Student: The target is an Acidobacteriota DUF192 domain-containing protein: MIPFLLAVVLAGQAATPTCVLPDNTVVSLELAVTDEQKAVGLMFRDVLPPNHGMLFLFDREDYLPFWMKNTLIPLDFIWLDASGTVVDVKASVPPCKLDPCPSYKPSRPARAVLELAAGQAAAHGVKPGVRLTFTAVPGYPVAGEGRR
The starting minibinder is: ESLIRKLIKELFDPEFFYQLFGKFNPNDEDLKKMYKMYLLALKNKGEKPISFEEFLEEYKKAQ

Backbone model:
């Protein structure tokens, strides 16, 4: 039995995905890549720290409707294109525990969605047309968006 | 009511399930996906998950 097997597994999880906002604030990201991760999202969370967010990644650009079913804290929804540029923002979306929950859609197709604690988009200058910088996010931004 | 049963009731809400999967009755693959969702929802709660077999029994009880 190799005594360092646990340490190797833990070291493989050391890199944290991040996003840099227009004012150079760094946000630590949880990634939602699988359908199950996206479906759960931030449901049942009691808190989302202001320097933390969840980034939802999709295989193609589409109108990506989002909702707050079983989401206990208010959130900002930020829709992003393949390059990491903000397409649309829905600020301070309220919690929803009572069916039916509204669905929120972007004005144009998006490739990813960033969820932040309510108020963080406005506080850090996140608005349509702004490009965000991502680190340690596999496959995003999409390398082929303008440089084939 | 235990956290497990609360999560199962929320995940198996017929209107939630329909809005997510476009149908009212889960098949076996849907139930496996719902178990993964249950595990994800527990991740930040510090609770030990029940087995898939126990999850299915709780689902049947909630019907």
């Amino acid at each position: 039995m190799i005594p360092f097997l646990l340490a190797v597994v833990l070291a493989g999880q050391a890199a944290t995905p991040t996003c840099v906002l227009p004012d150079n604030t760094v946000v630590s990201l949880e990634l939602a890549v699988t359908d199950e991760q996206k479906a759960v999202g931030l449901m049942f969370r009691d808190v989302l720290p202001p320097n933390h967010g969840m980034l939802f990644l999709f295989d193609r650009e589409d109108y990506l409707p989002f909702w707050m079913k079983n989401t206990l804290i208010p959130l900002d929804f930020i829709w992003l294109d393949a390059s990491g540029t903000v397409v649309d923002v829905k600020a301070s979306v309220p919690p929803c525990k009572l069916d039916p929950c509204p669905s929120y859609k972007p004005s144009r197709p998006a490739r990813a969605v960033l969820e932040l604690a309510a108020g963080q988009a406005a506080a850090h200058g996140v608005k349509p047309g702004v490009r965000l910088t991502f680190t340690a996010v596999p496959g995003y931004p999409v390398a082929g968006e303008g440089r084939r | 009511e235990s956290l497990i049963r609360k999560l199962i009731k929320e995940l198996f809400d017929p209107e939630f399930f329909y809005q997510l999967f476009g149908k009212f009755n889960p098949n076996d693959e849907d139930l496996k996906k719902m178990y993964k969702m249950y595990l994800l929802a527990l991740k930040n709660k510090g609770e030990k998950p029940i087995s898939f077999e126990e999850f299915l029994e709780e689902y049947k009880k909630a019907q």
All structures and binding outcomes here are computed, not measured.

The first step is E10→F + E15→K + K36→E + N44→E. Binder E10 touches target F44 and N70, K36 target E36, and N44 target R45; E15 has no steady partner. Quick sanity check on the prediction: gain, loss, or wash?

Tutor: Loss, with no reliable placement, so the start remains our reference, the best design so far. Phenylalanine cannot keep E10's side-chain hydrogen bond to target N70, and the new glutamate at 36 may repel target E36.

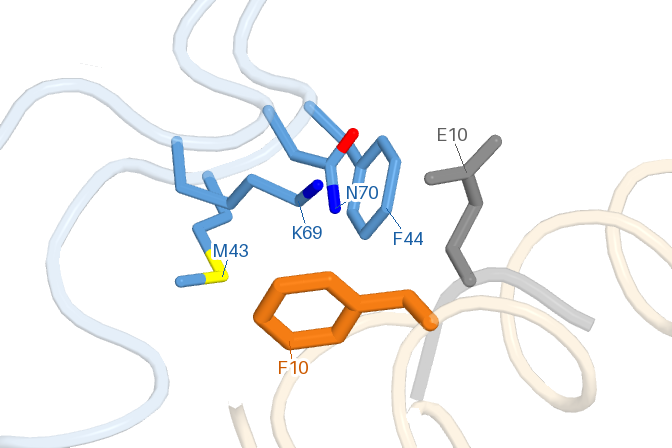
E10→F near target F44 and N70, with the old side chain gray, the new orange and the target blue. Each close-up shows one of several predicted models, with close polar atoms joined by dashes; only those that persist from model to model count as bonds in the text.

Student: Binder L7 and A41 lean on target F44, and L40 on target E36, Q37 and V40. Would L7→N + E15→R + L40→F + A41→L be a stronger or weaker candidate?

Tutor: Weaker, the model suggests, and its position is uncertain. Polar asparagine may suit the aromatic ring poorly, and leucine may crowd it.

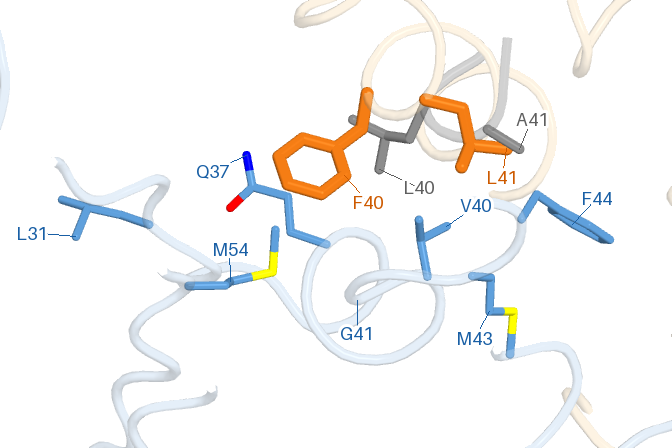
L40→F + A41→L near target V40 and F44.

Student: Binder D13 pairs with target K69, while F16 rests on target M43, W67 and K69. Could L7→W + E10→T + D13→N + F16→L cost some grip?

Tutor: Yes, the predicted grip loosens, and no dependable arrangement emerges. Giving up both a charge pair and an aromatic ring could contribute.

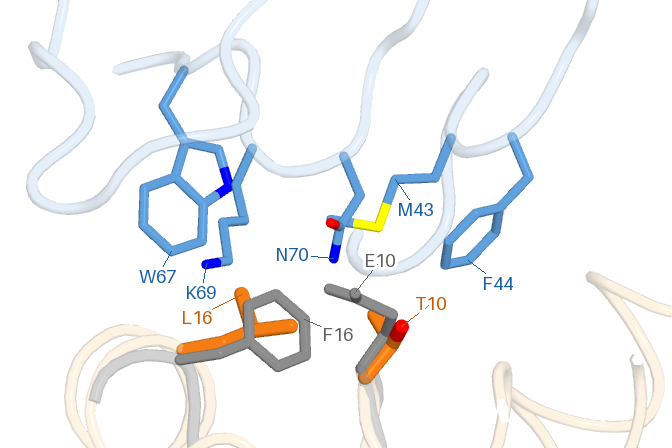
E10→T + F16→L, overlaid on the reference pose, near target M43, W67 and N70.

Student: Binder K33 touches target E36, M37 spans target E36, A39 and V40, and K45 meets target F44 and D46. Is D13→R + K33→Y + M37→K + K45→R likely to strengthen binding?

Tutor: No, the prediction weakens, without a trustworthy complex. Arginine at 13 may repel target K69, and lysine at 37 brings charge to a partly greasy patch.

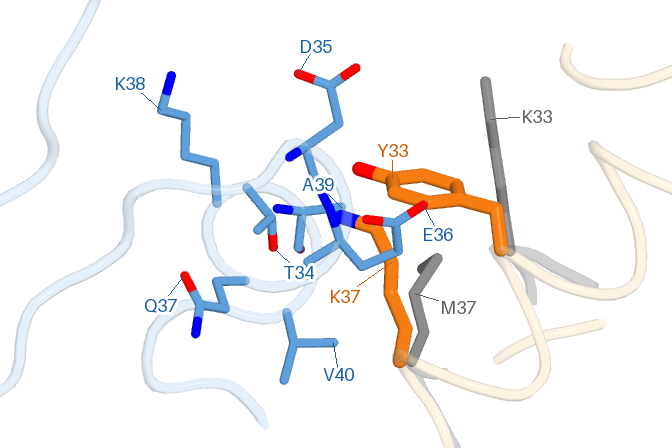
M37→K + K33→Y, overlaid on the reference pose, near target E36, A39 and V40.

Student: Binder L20 sits against target A39. With E10→Q + L20→S + M37→F, do we expect gain, loss, or wash?

Tutor: Loss, and the docking is unresolved. Serine offers less packing surface and phenylalanine is stiffer than methionine, but no single swap can be blamed.

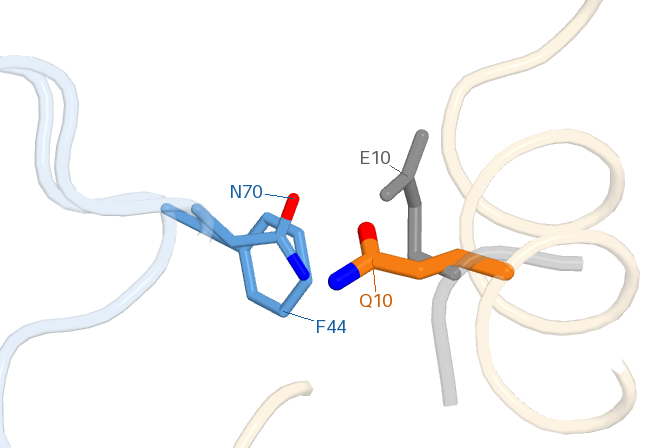
E10→Q, overlaid on the reference pose, near target F44 and N70.

Student: L7→I + K36→R + A41→K changes two neighbors of target F44 and one of target E36. Stronger or weaker?

Tutor: Weaker in the model, with no convincing fit. The first two swaps are conservative, so I suspect the long, charged lysine beside target F44.

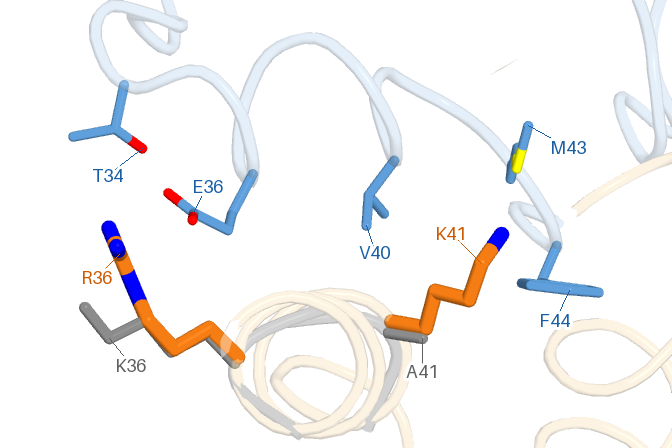
K36→R + A41→K, overlaid on the reference pose, near target E36 and F44.

Student: Could K33→R + L40→F + K48→E cost any grip? The first two sites touch target E36; binder K48 has no regular contact.

Tutor: No, the predicted grip stays about the same. Binder R33 forms salt bridges with target D35 and E36, and F40 trades target E36 for M54, while F16 leaves target K69. These changes may cancel, and we keep the reference.

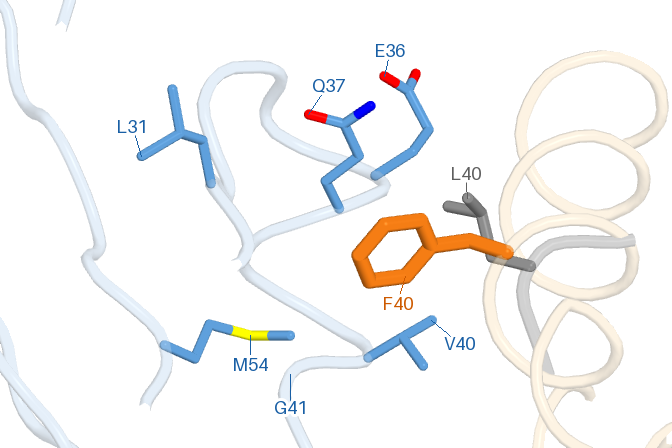
L40→F near target Q37, V40 and M54.

Student: Is L40→Q alone, against target E36, Q37 and V40, likely to strengthen binding?

Tutor: No, predicted binding weakens, and the binder finds no clear seat. This lone swap suggests that covering target V40 calls for a nonpolar side chain.

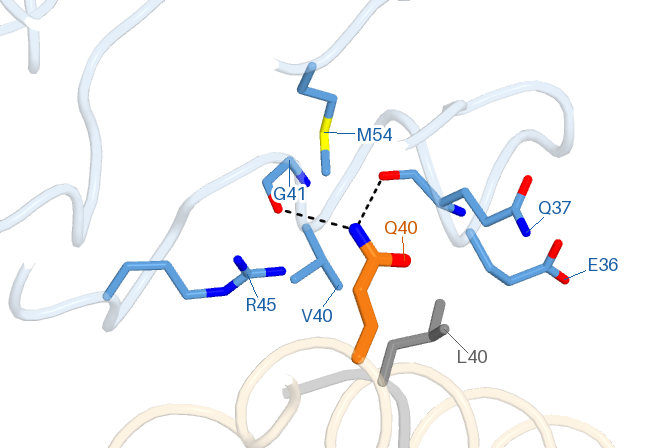
L40→Q near target E36, Q37 and V40.

Student: Now L20→K, where the leucine touches target A39. Predicted gain, loss, or wash?

Tutor: A large gain, giving a new reference. Lysine still touches target A39, presumably through its hydrocarbon stem. Binder N44 gains hydrogen bonds to the backbone of target G41 and M43, E10's bond with target N70 becomes a backbone one, and K45 loses its bond to target F44. The benefit may come from reseating the binder; lysine's own contact doesn't explain it.

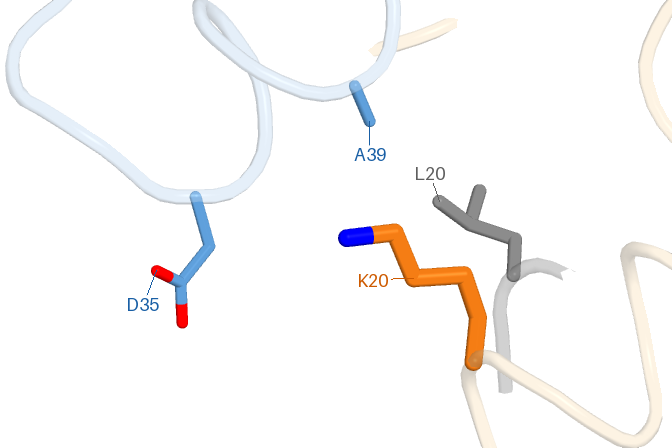
L20→K near target D35 and A39.

Student: What about L3→I + K20→L + L40→V + E47→I? Binder K20 meets target A39 and L40 meets target V40 and its neighbors, while L3 and E47 lack lasting contacts. Stronger or weaker?

Tutor: Stronger, by prediction, and all four carry forward. The smaller valine keeps target Q37 and V40, perhaps permitting a closer fit: binder L11 now reaches target F44, though N44 stops packing against target R45. The restored leucine only grazes target A39, so lysine is evidently dispensable here.

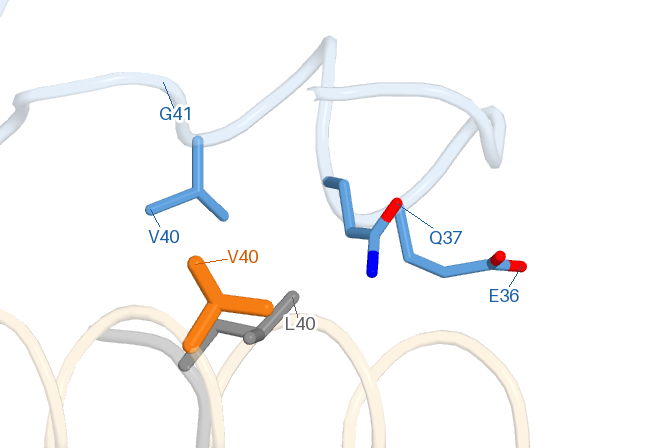
L40→V near target Q37 and V40.

Student: Binder M37 covers target E36, A39 and V40. Could M37→I cost some grip?

Tutor: Yes, the modelled grip loosens. Isoleucine keeps only target E36, probably because it lacks methionine's reach. New contacts elsewhere, including binder F16 on target A39, apparently don't compensate.

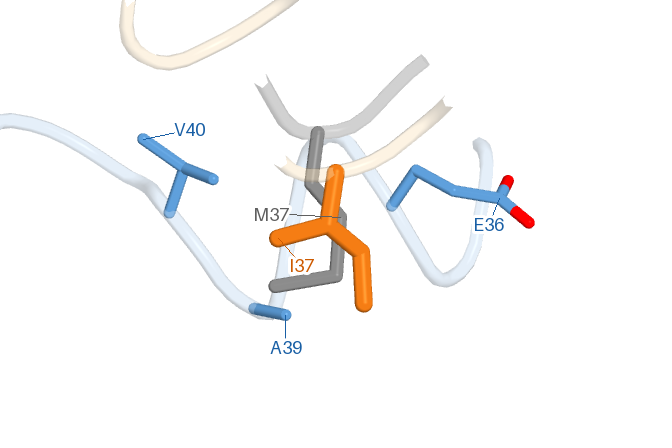
M37→I near target E36, A39 and V40.

Student: Binder L7, E10 and L11 all touch target F44, and K36 touches target E36. Is L7→P + E10→M + L11→W + K36→Y likely to strengthen binding?

Tutor: No, the prediction is far weaker, with no credible binding mode. Proline may disrupt the first helix, and tryptophan may overfill the space by target F44.

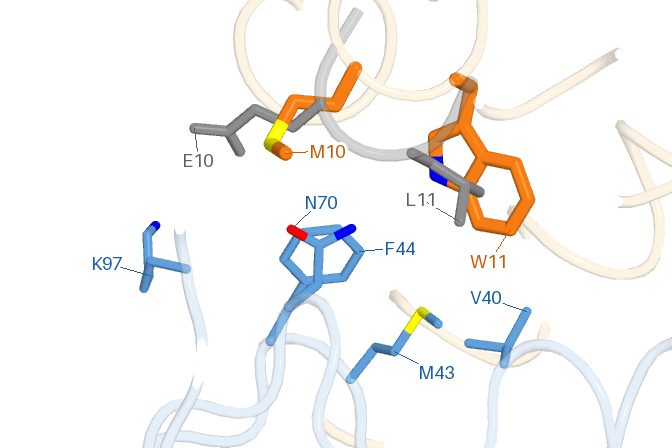
L11→W + E10→M, overlaid on the reference pose, near target F44 and N70.

Student: Binder L20 skims target A39, while A41 and K45 flank target F44. For L20→F + A41→P + K45→R, is the forecast gain, loss, or wash?

Tutor: A large loss, leaving the placement in doubt. Proline lacks the backbone hydrogen a helix needs, so it could distort the third helix just where it meets target F44.

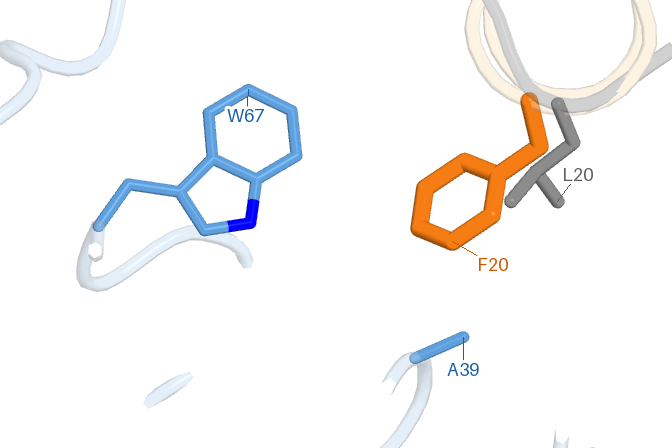
L20→F, overlaid on the reference pose, near target A39 and W67.

Student: Take L31→Y + M37→I + Y38→F. Of these binder residues, only M37 steadily contacts the target, at E36, A39 and V40. Stronger or weaker?

Tutor: Stronger, the model says, and this becomes the reference. Isoleucine again touches only target E36, and neither new ring engages the target. Yet binder E15 now packs against target W67 and P100 and forms a salt bridge with target K69. Since M37→I alone loses ground, the other two swaps together seem to tip the balance, perhaps by adjusting how the helices pack.

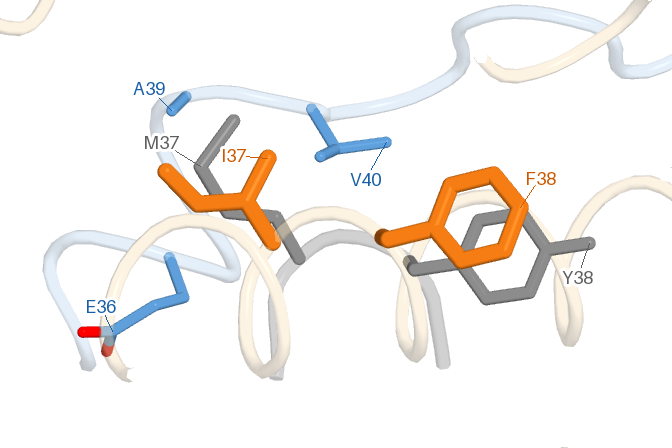
M37→I + Y38→F near target E36, A39 and V40.

Student: Binder E10 now pairs with target K97, L11 touches target F44, and N44 hydrogen-bonds to target G41, M43 and R45. Could E10→H + L11→V + N44→H cost grip?

Tutor: Yes, the predicted grip loosens sharply, and the complex is poorly defined. Histidine at 10 gives up the negative charge, and at 44 its ring may not reproduce asparagine's bonding geometry.

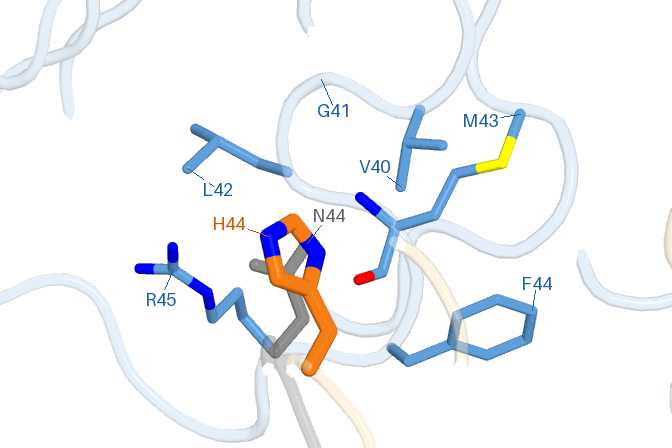
N44→H near target G41, M43 and R45.

Student: Binder E15 reaches target W67, K69 and the D99 to C101 stretch; K36 touches target E36, and A41 target F44. Is E15→D + K36→R + A41→G likely to strengthen binding?

Tutor: No, it probably weakens it, going by the model. Arginine gains a salt bridge with target E36, but aspartate retains only an unfavorable closeness to target D99, and glycine scarcely brushes target V40 and F44. Both shortened residues seem to fall short of their partners.

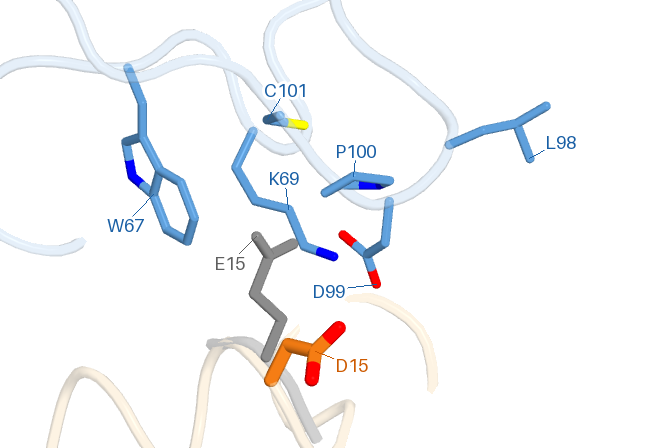
E15→D near target W67, K69, D99 and P100.

Student: L11→P + D13→S + E15→D + A41→P alters two contacts with target F44 and two salt bridges to target K69. Predicted gain, loss, or wash?

Tutor: A heavy loss, with no settled orientation. Prolines in two helices could deform the surface that holds target F44, and both bridges are at risk.

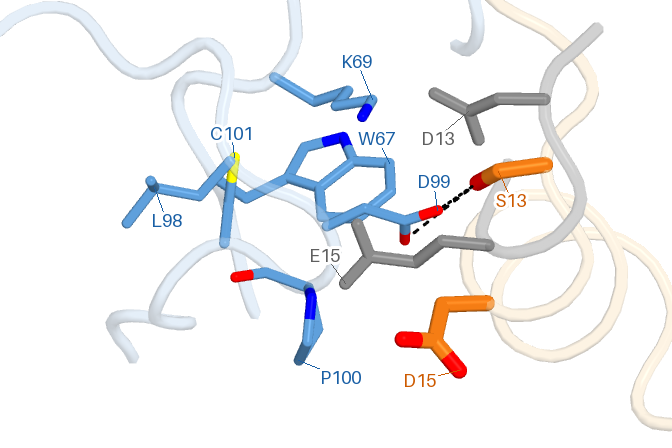
E15→D + D13→S near target K69 and D99.

Student: Binder E10 and D13 pair with target K97 and K69, N44 bonds to the target backbone, and K45 lies on target F44. Would E10→K + D13→S + N44→D + K45→V be stronger or weaker?

Tutor: Far weaker, as modelled. Binder S13 hydrogen-bonds to target K69 and D99, and V45 keeps target F44, but the salt bridges to target K97 and K69 vanish, including E15's. Binder D44 pairs with target R45 yet loses the backbone bonds, plausibly because aspartate lacks asparagine's hydrogen-bond donor.

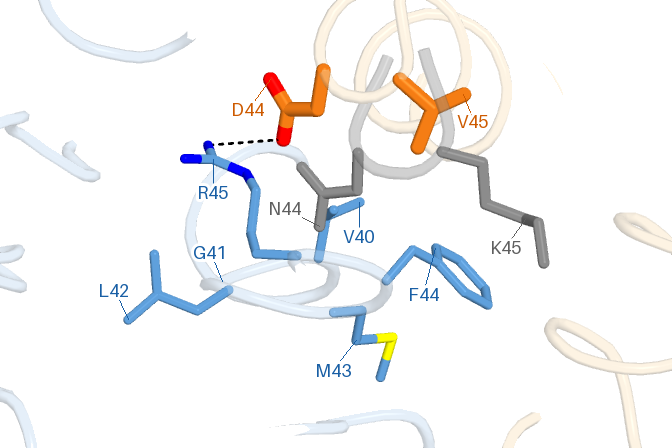
N44→D + K45→V near target G41, M43, F44 and R45.

Student: Binder E10 and L11 share target F44, and I37 touches target E36. Could E10→A + L11→M + I37→M cost grip?

Tutor: Yes, the computed grip loosens. Target F44 stays covered and M37 regains target A39 and V40. However, alanine cannot pair with target K97, and binder E15 loses target W67, K69 and C101, which may outweigh the recovered packing.

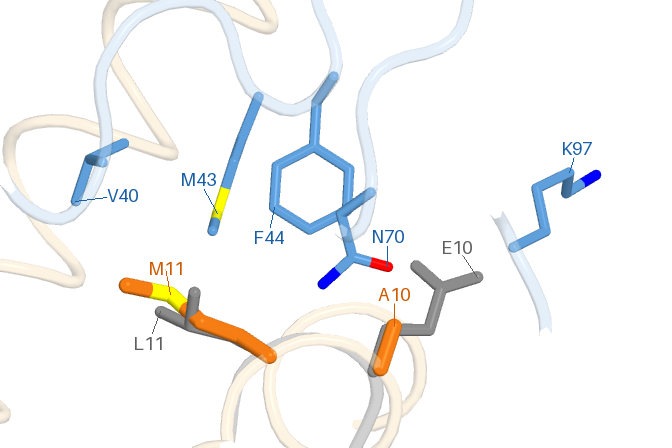
E10→A + L11→M near target F44, N70 and K97.

Student: Which design comes out best overall?

Tutor: The reference set by L31→Y + M37→I + Y38→F, which also carries L3→I + L40→V + E47→I. It has a confidently modelled interface and is predicted to bind far better than the start: ESIIRKLIKELFDPEFFYQLFGKFNPNDEDYKKMYKIFLVALKNKGIKPISFEEFLEEYKKAQ

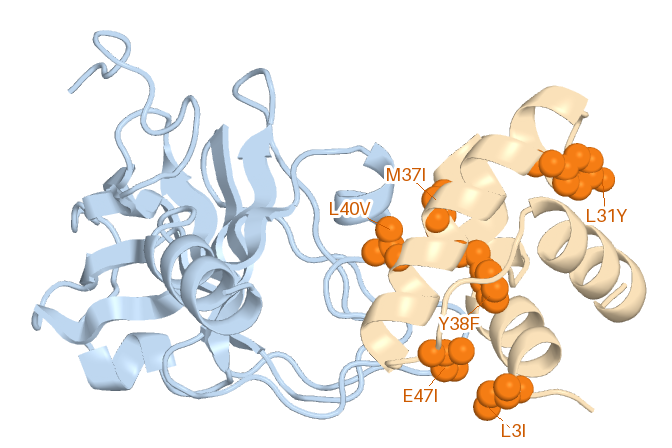
The final complex, with the target pale blue, the binder pale orange and side chains differing from the start as orange spheres.

Student: So what does this target want?

Tutor: The predictions favor surrounding target F44 with binder L7, L11, a small A41, and the stems of E10 and K45. They favor a nonpolar residue at binder 40 against target V40, and aromatic F16 across target A39, M43 and W67. Binder K36 and I37 rest on target E36, though isoleucine succeeds only alongside Y31 and F38.

Among polar contacts, they favor binder E10 for target K97, D13 and the longer E15 for target K69, and N44 for the backbone of target G41 and M43.

They disfavor glutamine at binder 40 and, less certainly because those swaps come in groups, helix prolines, replacing A41 or N44, and removing the acids that face the target's lysines.